Student: What chemical problem does this site on bacterial aspartate--tRNA ligase pose for a binder?

Tutor: It mixes greasy and charged chemistry. Its strands carry phenylalanines beside arginines, and its loops hold leucines, aspartates and other polar residues. A binder has to cover nonpolar surface without stranding charges away from water. All structures and outcomes here are computed, with no affinity measurements behind them.

Student: The target sequence is: MRTEYCGQLRLSHVGQQVTLCGWVNRRRDLGSLIFIDMRDREGIVQVFFDPDRADALKLASELRNEFCIQVTGTVRARDEKNINRDMATGEIEVAGVLADYHQPRRCSAA

The starting design, a helical minibinder of 71 residues, is: SREDYEAKEIINIAYFVLVHGFVSKAAIRTYKIILAKLKKYRKESPKYRKELQKLVKKIEKHIKEVKKALQ

Co-folded model of the target and the binder:
């Protein structure tokens, strides 16, 4: 079940485990590290899946743009060098532990 | 430019992996991908060349350190 909206995550959520629902806005695959920019009606948040979580990484590698997805992960503060001032959520990131499709369909949230 | 945008993206990613410090055989694959992109955009983005060169050196050192730690 969704617990938070992607675009509303802030430093106040640091340390919380959240479940997000939305669309893959952008996917960057670096082999054993995958970044997903997830979008919902409230905005975008960056989720990552790292080499230490092979099971979650495998699921994330199969995600594509245009699909509705559900991600469970832990909110972390970004290191100073990685803060993105161009994003409302740019002070935080989500360390993904689970990813799954809701139902394959084209995303219309341009 | 598109090359400047891509350079800025890979710079951010390089700092991310240096901060998080993943140590595994799988992580080395990711570091090599990042290294190749840093070298590519060092050639293609004069605007970011100095920072890209700095990160090439840091990622090369990090790869060596991770390989040693896994021995």
């Amino acid at each position: 079940m969704r617990t938070e909206y992607c675009g509303q995550l802030r430093l106040s959520h640091v340390g919380q485990q959240v479940t997000l629902c939305g669309w893959v806005n952008r996917r960057r695959d670096l082999g054993s590290l995958i970044f997903i920019d997830m979008r919902d009606r409230e905005g975008i948040v960056q989720v990552f899946f790292d080499p230490d979580r092979a099971d979650a990484l495998k699921l994330a590698s199969e995600l594509r743009n245009e699909f509705c997805i559900q991600v469970t992960g832990t909110v972390r503060a970004r290191d100073e060098k990685n803060i993105n001032r161009d994003m409302a959520t740019g002070e935080i990131e989500v360390a993904g532990v689970l990813a799954d499709y809701h139902q394959p369909r084209r995303c219309s949230a341009a | 430019s598109r090359e400047d945008y891509e350079a800025k993206e890979i710079i951010n990613i390089a700092y991310f992996v240096l901060v998080h410090g993943f140590v595994s055989k799988a992580a080395i694959r990711t570091y090599k991908i990042i290294l190749a992109k840093l070298k590519k955009y060092r050639k293609e983005s004069p605007k970011y060349r100095k920072e890209l060169q700095k990160l090439v050196k840091k990622i090369e050192k990090h790869i060596k350190e991770v390989k040693k730690a896994l021995q």

In the binder's first helix, F16 rests against the target's L33, F35 and F48. True or false: F16->E is predicted to weaken binding.

Tutor: True, and by a large margin. The mutant has no reliable modelled pose. A carboxylate is probably costly to bury where an aromatic ring covers nonpolar side chains. The starting design remains the current lead.

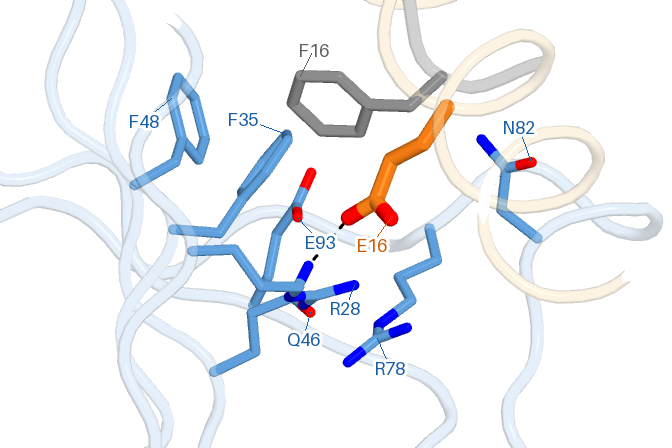
F16->E among target residues including F35, F48 and E93, with the old side chain gray, the new one orange and the target's residues blue. Dashes in these pictures mark polar contacts in a single prediction; some don't hold up in repeat predictions, and the text doesn't count them.

Student: Further along the binder's surface, Y15 lies against the target's K81. Suppose Y15->N were introduced. What would happen to binding?

Tutor: Probably little change at all. The asparagine only grazes the target's N82, and the binder's K58 comes near the like-charged K81. The tyrosine's contact seems to contribute little, but with no predicted gain, the edit is not kept.

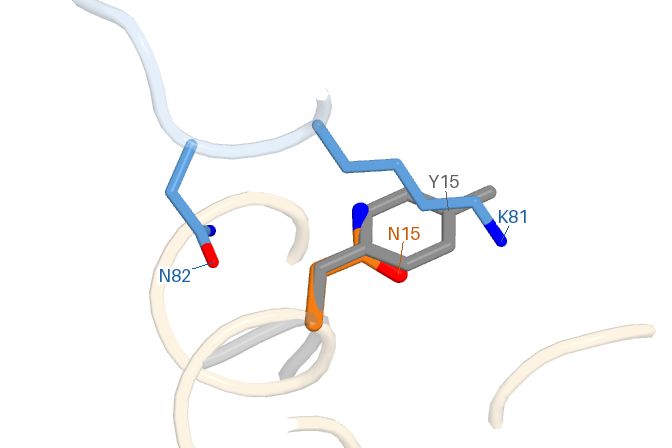
Y15->N beside the target's K81 and N82.

Student: The binder's E9 forms salt bridges with the target's R26 and R28, while its H20 brushes F48, R76 and E93. Does the E9->Q + H20->N mutant hold on more tightly?

Tutor: Seemingly not; its predicted grip loosens. Q9 hydrogen-bonds to the target's R28 and N20 to R76, but the salt bridges from position 9 are gone. Losing that charge is a plausible cause, although the two edits cannot be separated. Neither is kept.

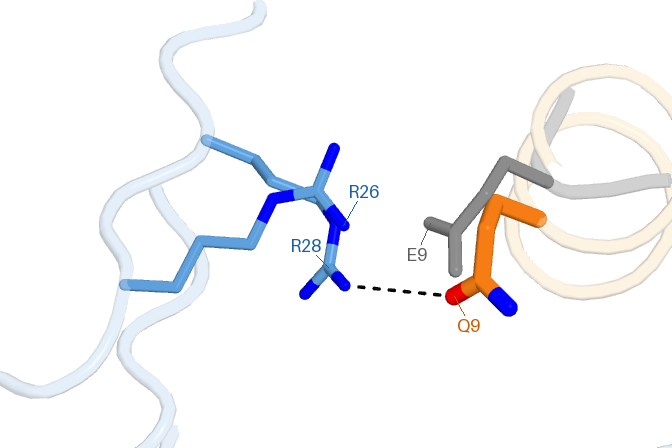
E9->Q beside the target's R26 and R28.

Student: Take the same E9, paired with the target's R26 and R28. True or false: E9->D makes a weaker binder.

Tutor: False, it is predicted to be stronger, and it becomes the current lead. Aspartate keeps those salt bridges with a shorter side chain. Elsewhere, the binder's K8 pairs with the target's D86, its T30 gains a hydrogen bond to S32, and its I34 meets L30. The binder's A26 and A27 lose their contacts, and T30 lets go of the L33 backbone. The shorter reach may settle the binder in a slightly different, more favorable position.

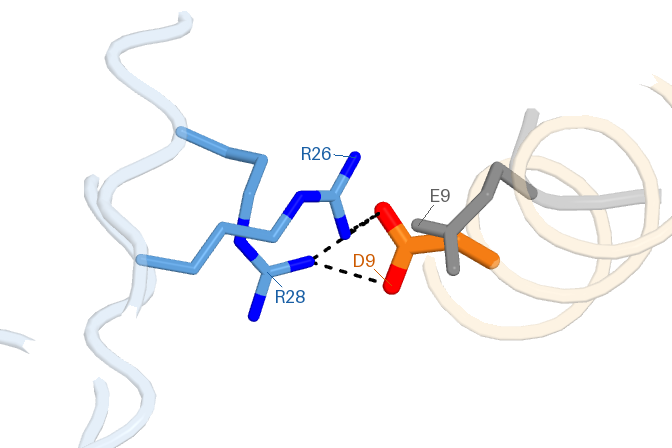
E9->D beside the target's R26 and R28.

Student: In the current lead, Y5 leans on the target's R26, and the binder's loop residue Y48 makes no lasting contact. What would Y5->E + Y48->F do?

Tutor: Binding would probably weaken, so the lead stays. Neither new side chain holds a contact with the target, even though glutamate might seem a natural partner for arginine. Loss of the tyrosine's packing could be responsible, but so could an effect of Y48->F on the binder's own fold.

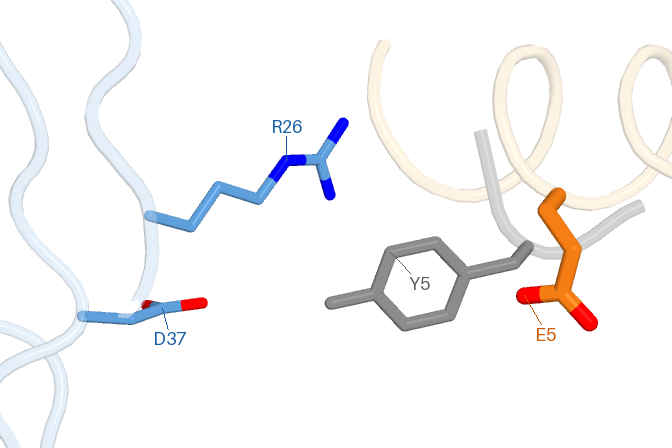
Y5->E near the target's R26 and D37.

Student: The binder's F16 now touches the target's E93 as well as L33, F35 and F48. Does the F16->I mutant grip more tightly?

Tutor: Seemingly not; its predicted grip is far looser, and the edit is dropped. Isoleucine keeps F35 and reaches N82, but loses L33, F48 and E93. New contacts elsewhere, such as the binder's H20 against F48, do not compensate. Being greasy is apparently not enough: this spot seems to need the length and flat face of the ring.

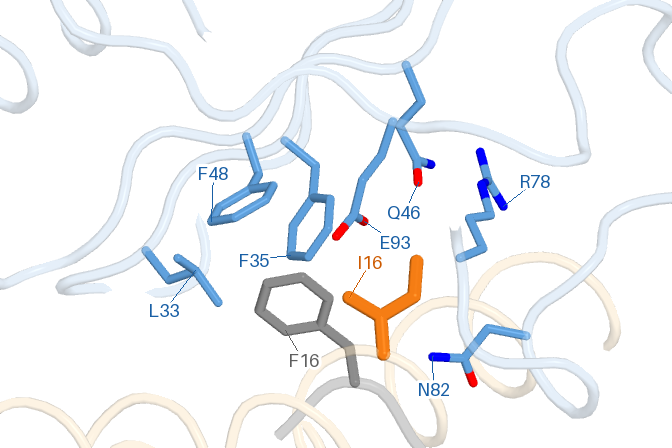
F16->I among target residues including L33, F35, F48 and N82.

Student: The binder's H20 makes only glancing contact with the target's R76. True or false: H20->F weakens binding.

Tutor: True, it is predicted to become much weaker, so histidine stays. Phenylalanine sits against the target's F48 and R76, which looks like a gain, and the contacts do not explain the result. Perhaps this partly polar edge suits a smaller ring that can form hydrogen bonds.

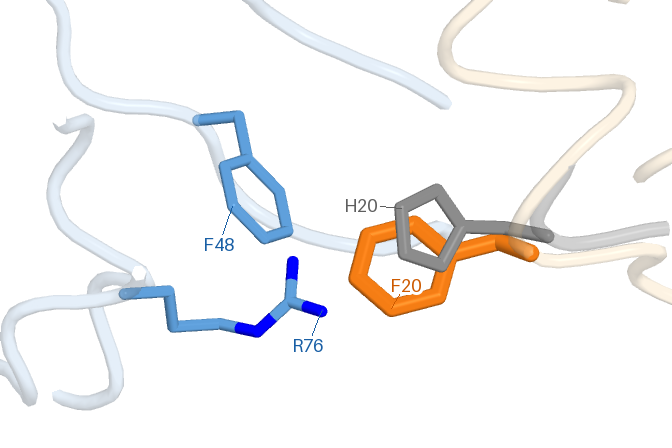
H20->F beside the target's F48 and R76.

Student: Suppose Y15->L + F16->N were introduced, replacing the binder's ring on K81 and its ring on L33, F35, F48 and E93. What then?

Tutor: Binding would probably weaken a great deal, and the lead is unchanged. L15 lies against the target's N82, while N16 touches F35 and hydrogen-bonds to E93. The binder's V17 and H20 also pick up contacts with F35 and F48. Given the earlier single edits, I suspect the loss of F16 most, though Y15->L is not tested alone.

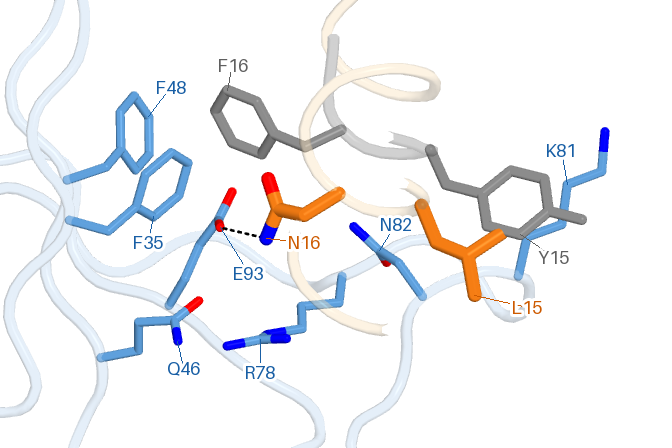
Y15->L + F16->N among target residues including F35, F48, K81, N82 and E93.

Student: The binder's V17, in the first helix, just skims the target's L33. Does the V17->P mutant hold on more tightly?

Tutor: Seemingly not; predicted binding falls sharply, and valine stays. Proline makes no lasting target contact, and the binder's Y5 and F22 lose their packing on R26 and D50. Proline lacks the backbone hydrogen that a helix needs, so it probably distorts the helix that presents so much of the interface.

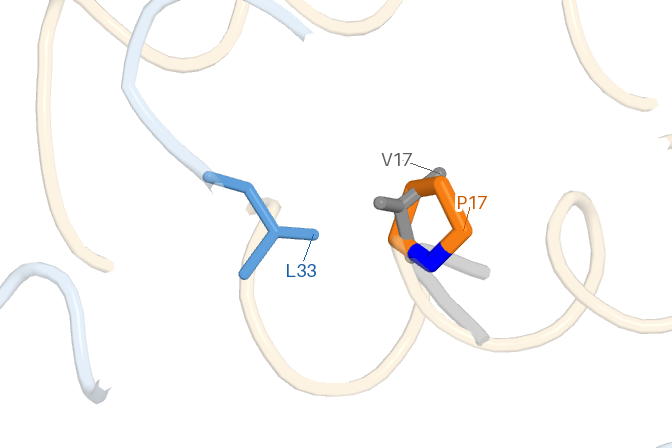
V17->P near the target's L33.

Student: In the binder's second helix, I34 sits against the target's L30. True or false: I34->L is predicted to weaken binding.

Tutor: True, so it is not kept. Leucine no longer stays in contact with the target. The two side chains are the same size but branch at different points, and isoleucine's shape seems better placed to reach L30.

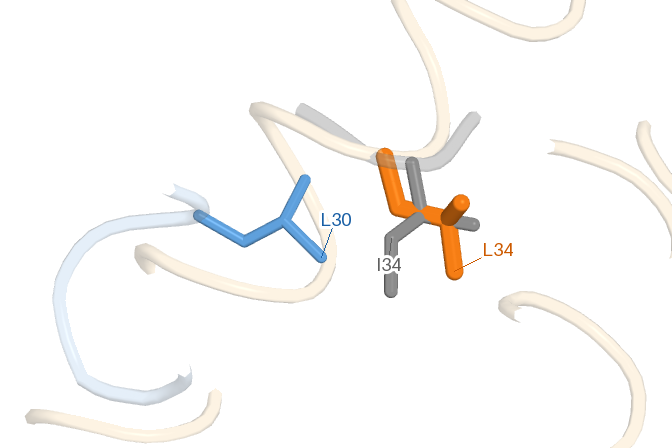
I34->L near the target's L30.

Student: The binder's N12 has a hydrogen bond, involving backbone, with the target's N82. What would happen with N12->D?

Tutor: Binding would probably weaken, leaving the current lead in place. That hydrogen bond survives, but the binder loses its K8 salt bridge to D86, its F16 contact with E93 and its I34 contact with L30. An added negative charge may sit poorly near the target's loop carrying D86, and shift the pose.

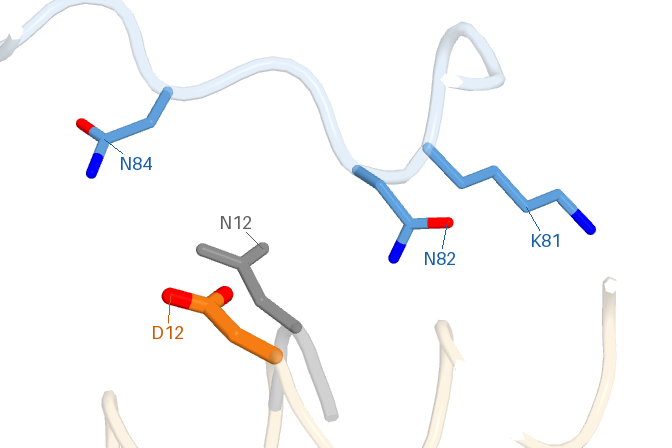
N12->D beside the target's K81, N82 and N84.

Student: The binder's E6 makes a salt bridge with the target's R26. Does the E6->Q mutant bind more tightly?

Tutor: Seemingly not; its modelled grip loosens greatly, and the edit is discarded. Glutamine hardly reaches R26, and the binder's I34 slips off L30. Since glutamine has nearly the same shape as glutamate, the charge is probably what counts here.

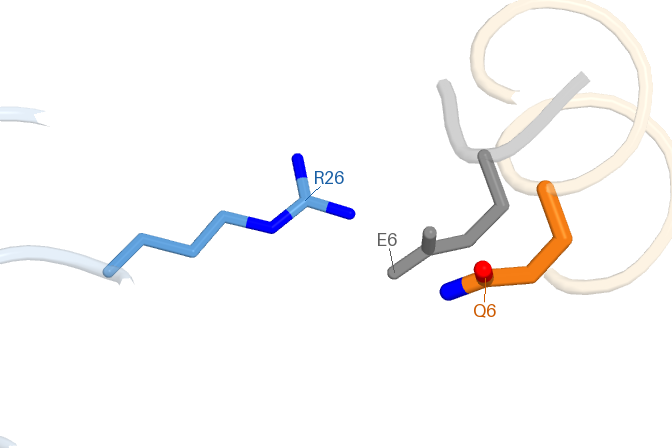
E6->Q beside the target's R26.

Student: The binder's I13 nestles against the target's L30 and F35, and its Y15 against K81. True or false: I13->P + Y15->H gives a weaker binder.

Tutor: True, far weaker in the prediction, so neither edit is kept. Both new residues touch the same partners as before, although the binder's Y5 leaves R26 and its T30 loses a hydrogen bond to S32. Proline straining the helix is the likeliest explanation, but the histidine's share is unknown.

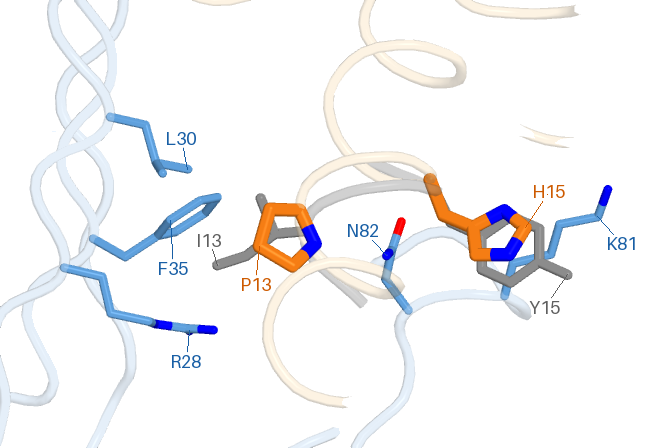
I13->P + Y15->H among target residues including L30, F35 and K81.

Student: Suppose K8->S were introduced, where the binder's lysine forms a salt bridge with the target's D86. What would happen?

Tutor: Binding would probably weaken a lot, so lysine stays. Serine is short and uncharged, and finds no stable partner on the target. The salt bridge seems to be an important tether to that loop.

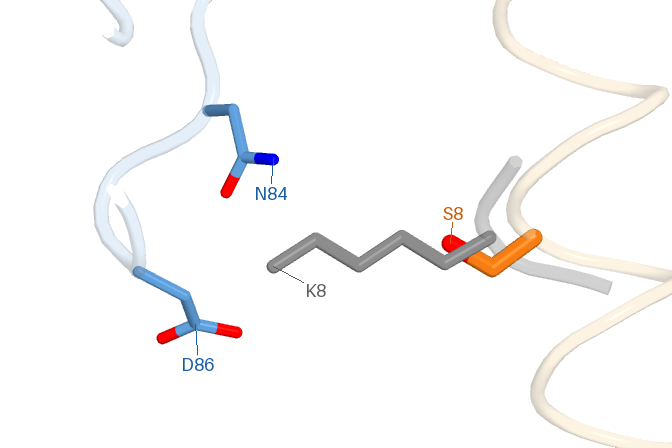
K8->S near the target's N84 and D86.

Student: The binder's N12 still has its backbone hydrogen bond with the target's N82, and its loop residue F22 lies on D50 and P51. Does the N12->R + F22->V mutant hold on more tightly?

Tutor: Seemingly yes; predicted binding improves, and both edits join the current lead. R12 lies along the target's N82 and N84, while V22 has no lasting contact. The binder's H20 gains a hydrogen bond to D79. There are also like charges close together, with R12 near the target's R78 and the binder's K54 near K81. Arginine's long side chain may cover enough surface to outweigh that, or the smaller valine may let the binder settle. Neither edit can take the credit alone.

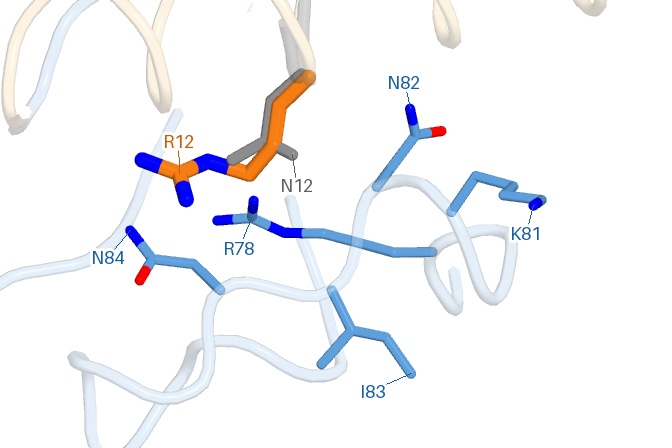
N12->R among target residues including R78, N82 and N84.

Student: In this lead, F16 still covers the target's L33, F35, F48 and E93. The binder's T30 touches L30 and hydrogen-bonds to the backbone of L30 and S32, with a further bond to S32. True or false: F16->Y + T30->I weakens binding.

Tutor: True, severely so in the prediction, and the lead stands. No dependable pose emerges, so there are no new contacts to read. One edit adds a hydroxyl to a mostly greasy spot, and the other removes a hydroxyl from a hydrogen-bonding one. Either could be to blame.

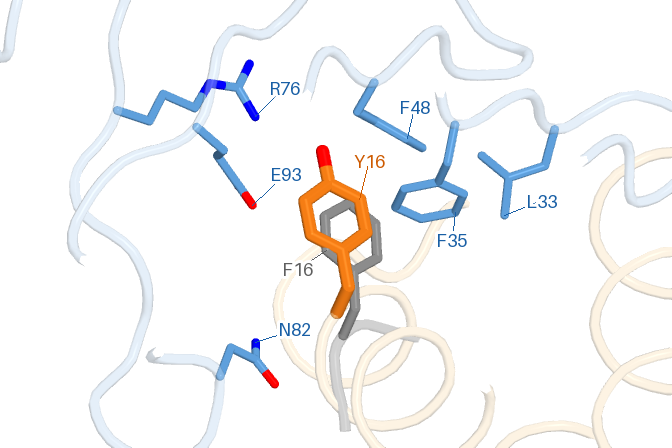
F16->Y among target residues including L33, F35, F48 and E93.

Student: What would I13->R + V19->K do? The binder's I13 rests on the target's L30 and F35, and its V19 on D79.

Tutor: Binding would probably weaken drastically, so both are dropped. This mutant also lacks a trustworthy pose. Lysine might in principle pair with D79, but arginine would bring a bulky positive charge onto nonpolar surface near the target's R28. That makes I13->R the likelier culprit, without isolating it.

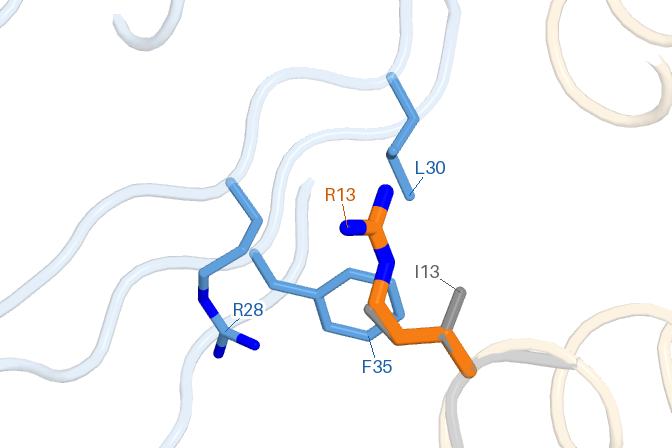
I13->R near the target's R28, L30 and F35, with the mutant laid onto the earlier design's pose.

Student: The binder's T30 hydrogen-bonds to the target's loop at L30 and S32. Does the T30->V mutant grip more tightly?

Tutor: Seemingly not; its predicted grip loosens, and threonine stays. Valine fits against the target's L30, S32 and L33 but makes no hydrogen bonds to them, and the binder's H20 switches its bond from D79 to R76. Valine is close to threonine in shape, so the missing hydroxyl is the probable reason.

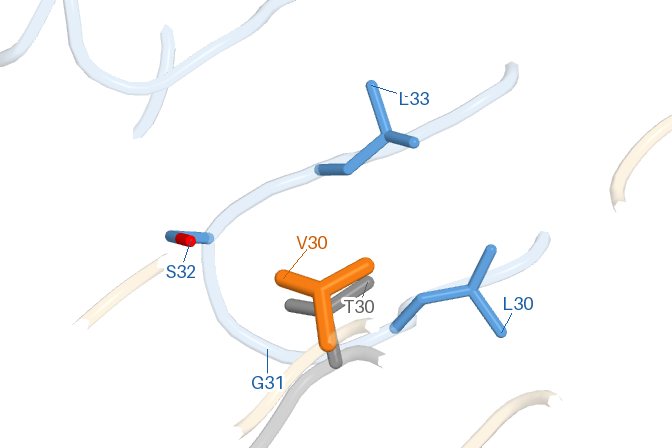
T30->V beside the target's L30, G31, S32 and L33.

Student: Which design comes out best overall?

Tutor: The one carrying E9->D + N12->R + F22->V. It is predicted to bind far better than the start, with a confidently modelled interface. Its sequence is: SREDYEAKDIIRIAYFVLVHGVVSKAAIRTYKIILAKLKKYRKESPKYRKELQKLVKKIEKHIKEVKKALQ

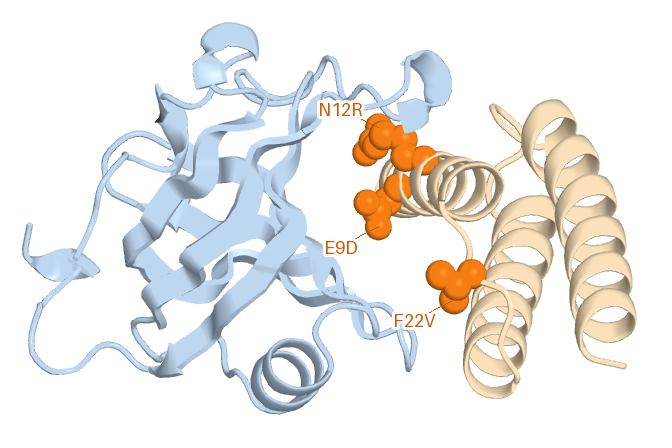
The whole final complex, with the target pale blue, the binder pale orange and the side chains that differ from the start as orange spheres.

Student: So what does this target want from a binder?

Tutor: The predictions favor a nonpolar center held by well-placed charges. In the binder's first helix, that means phenylalanine at 16 over the target's L33, F35 and F48, with isoleucine at 13 on L30 and F35. The target's R26 and R28 call for acids, glutamate at 6 and preferably aspartate at 9, while D86 calls for lysine at 8. In the second helix, the favored choices are a threonine hydroxyl at 30 for the target's L30 and S32, and isoleucine at 34 against L30. Arginine at 12 with valine at 22 is favored as a pair, and the tyrosine at 15 seems replaceable.

The predictions argue against putting charge or a smaller side chain in the nonpolar center, removing the salt bridges, or placing proline in the first helix. They also disfavor aspartate at 12, and swapping the polar histidine at 20 or threonine at 30 for something greasy, even where it appears to add packing.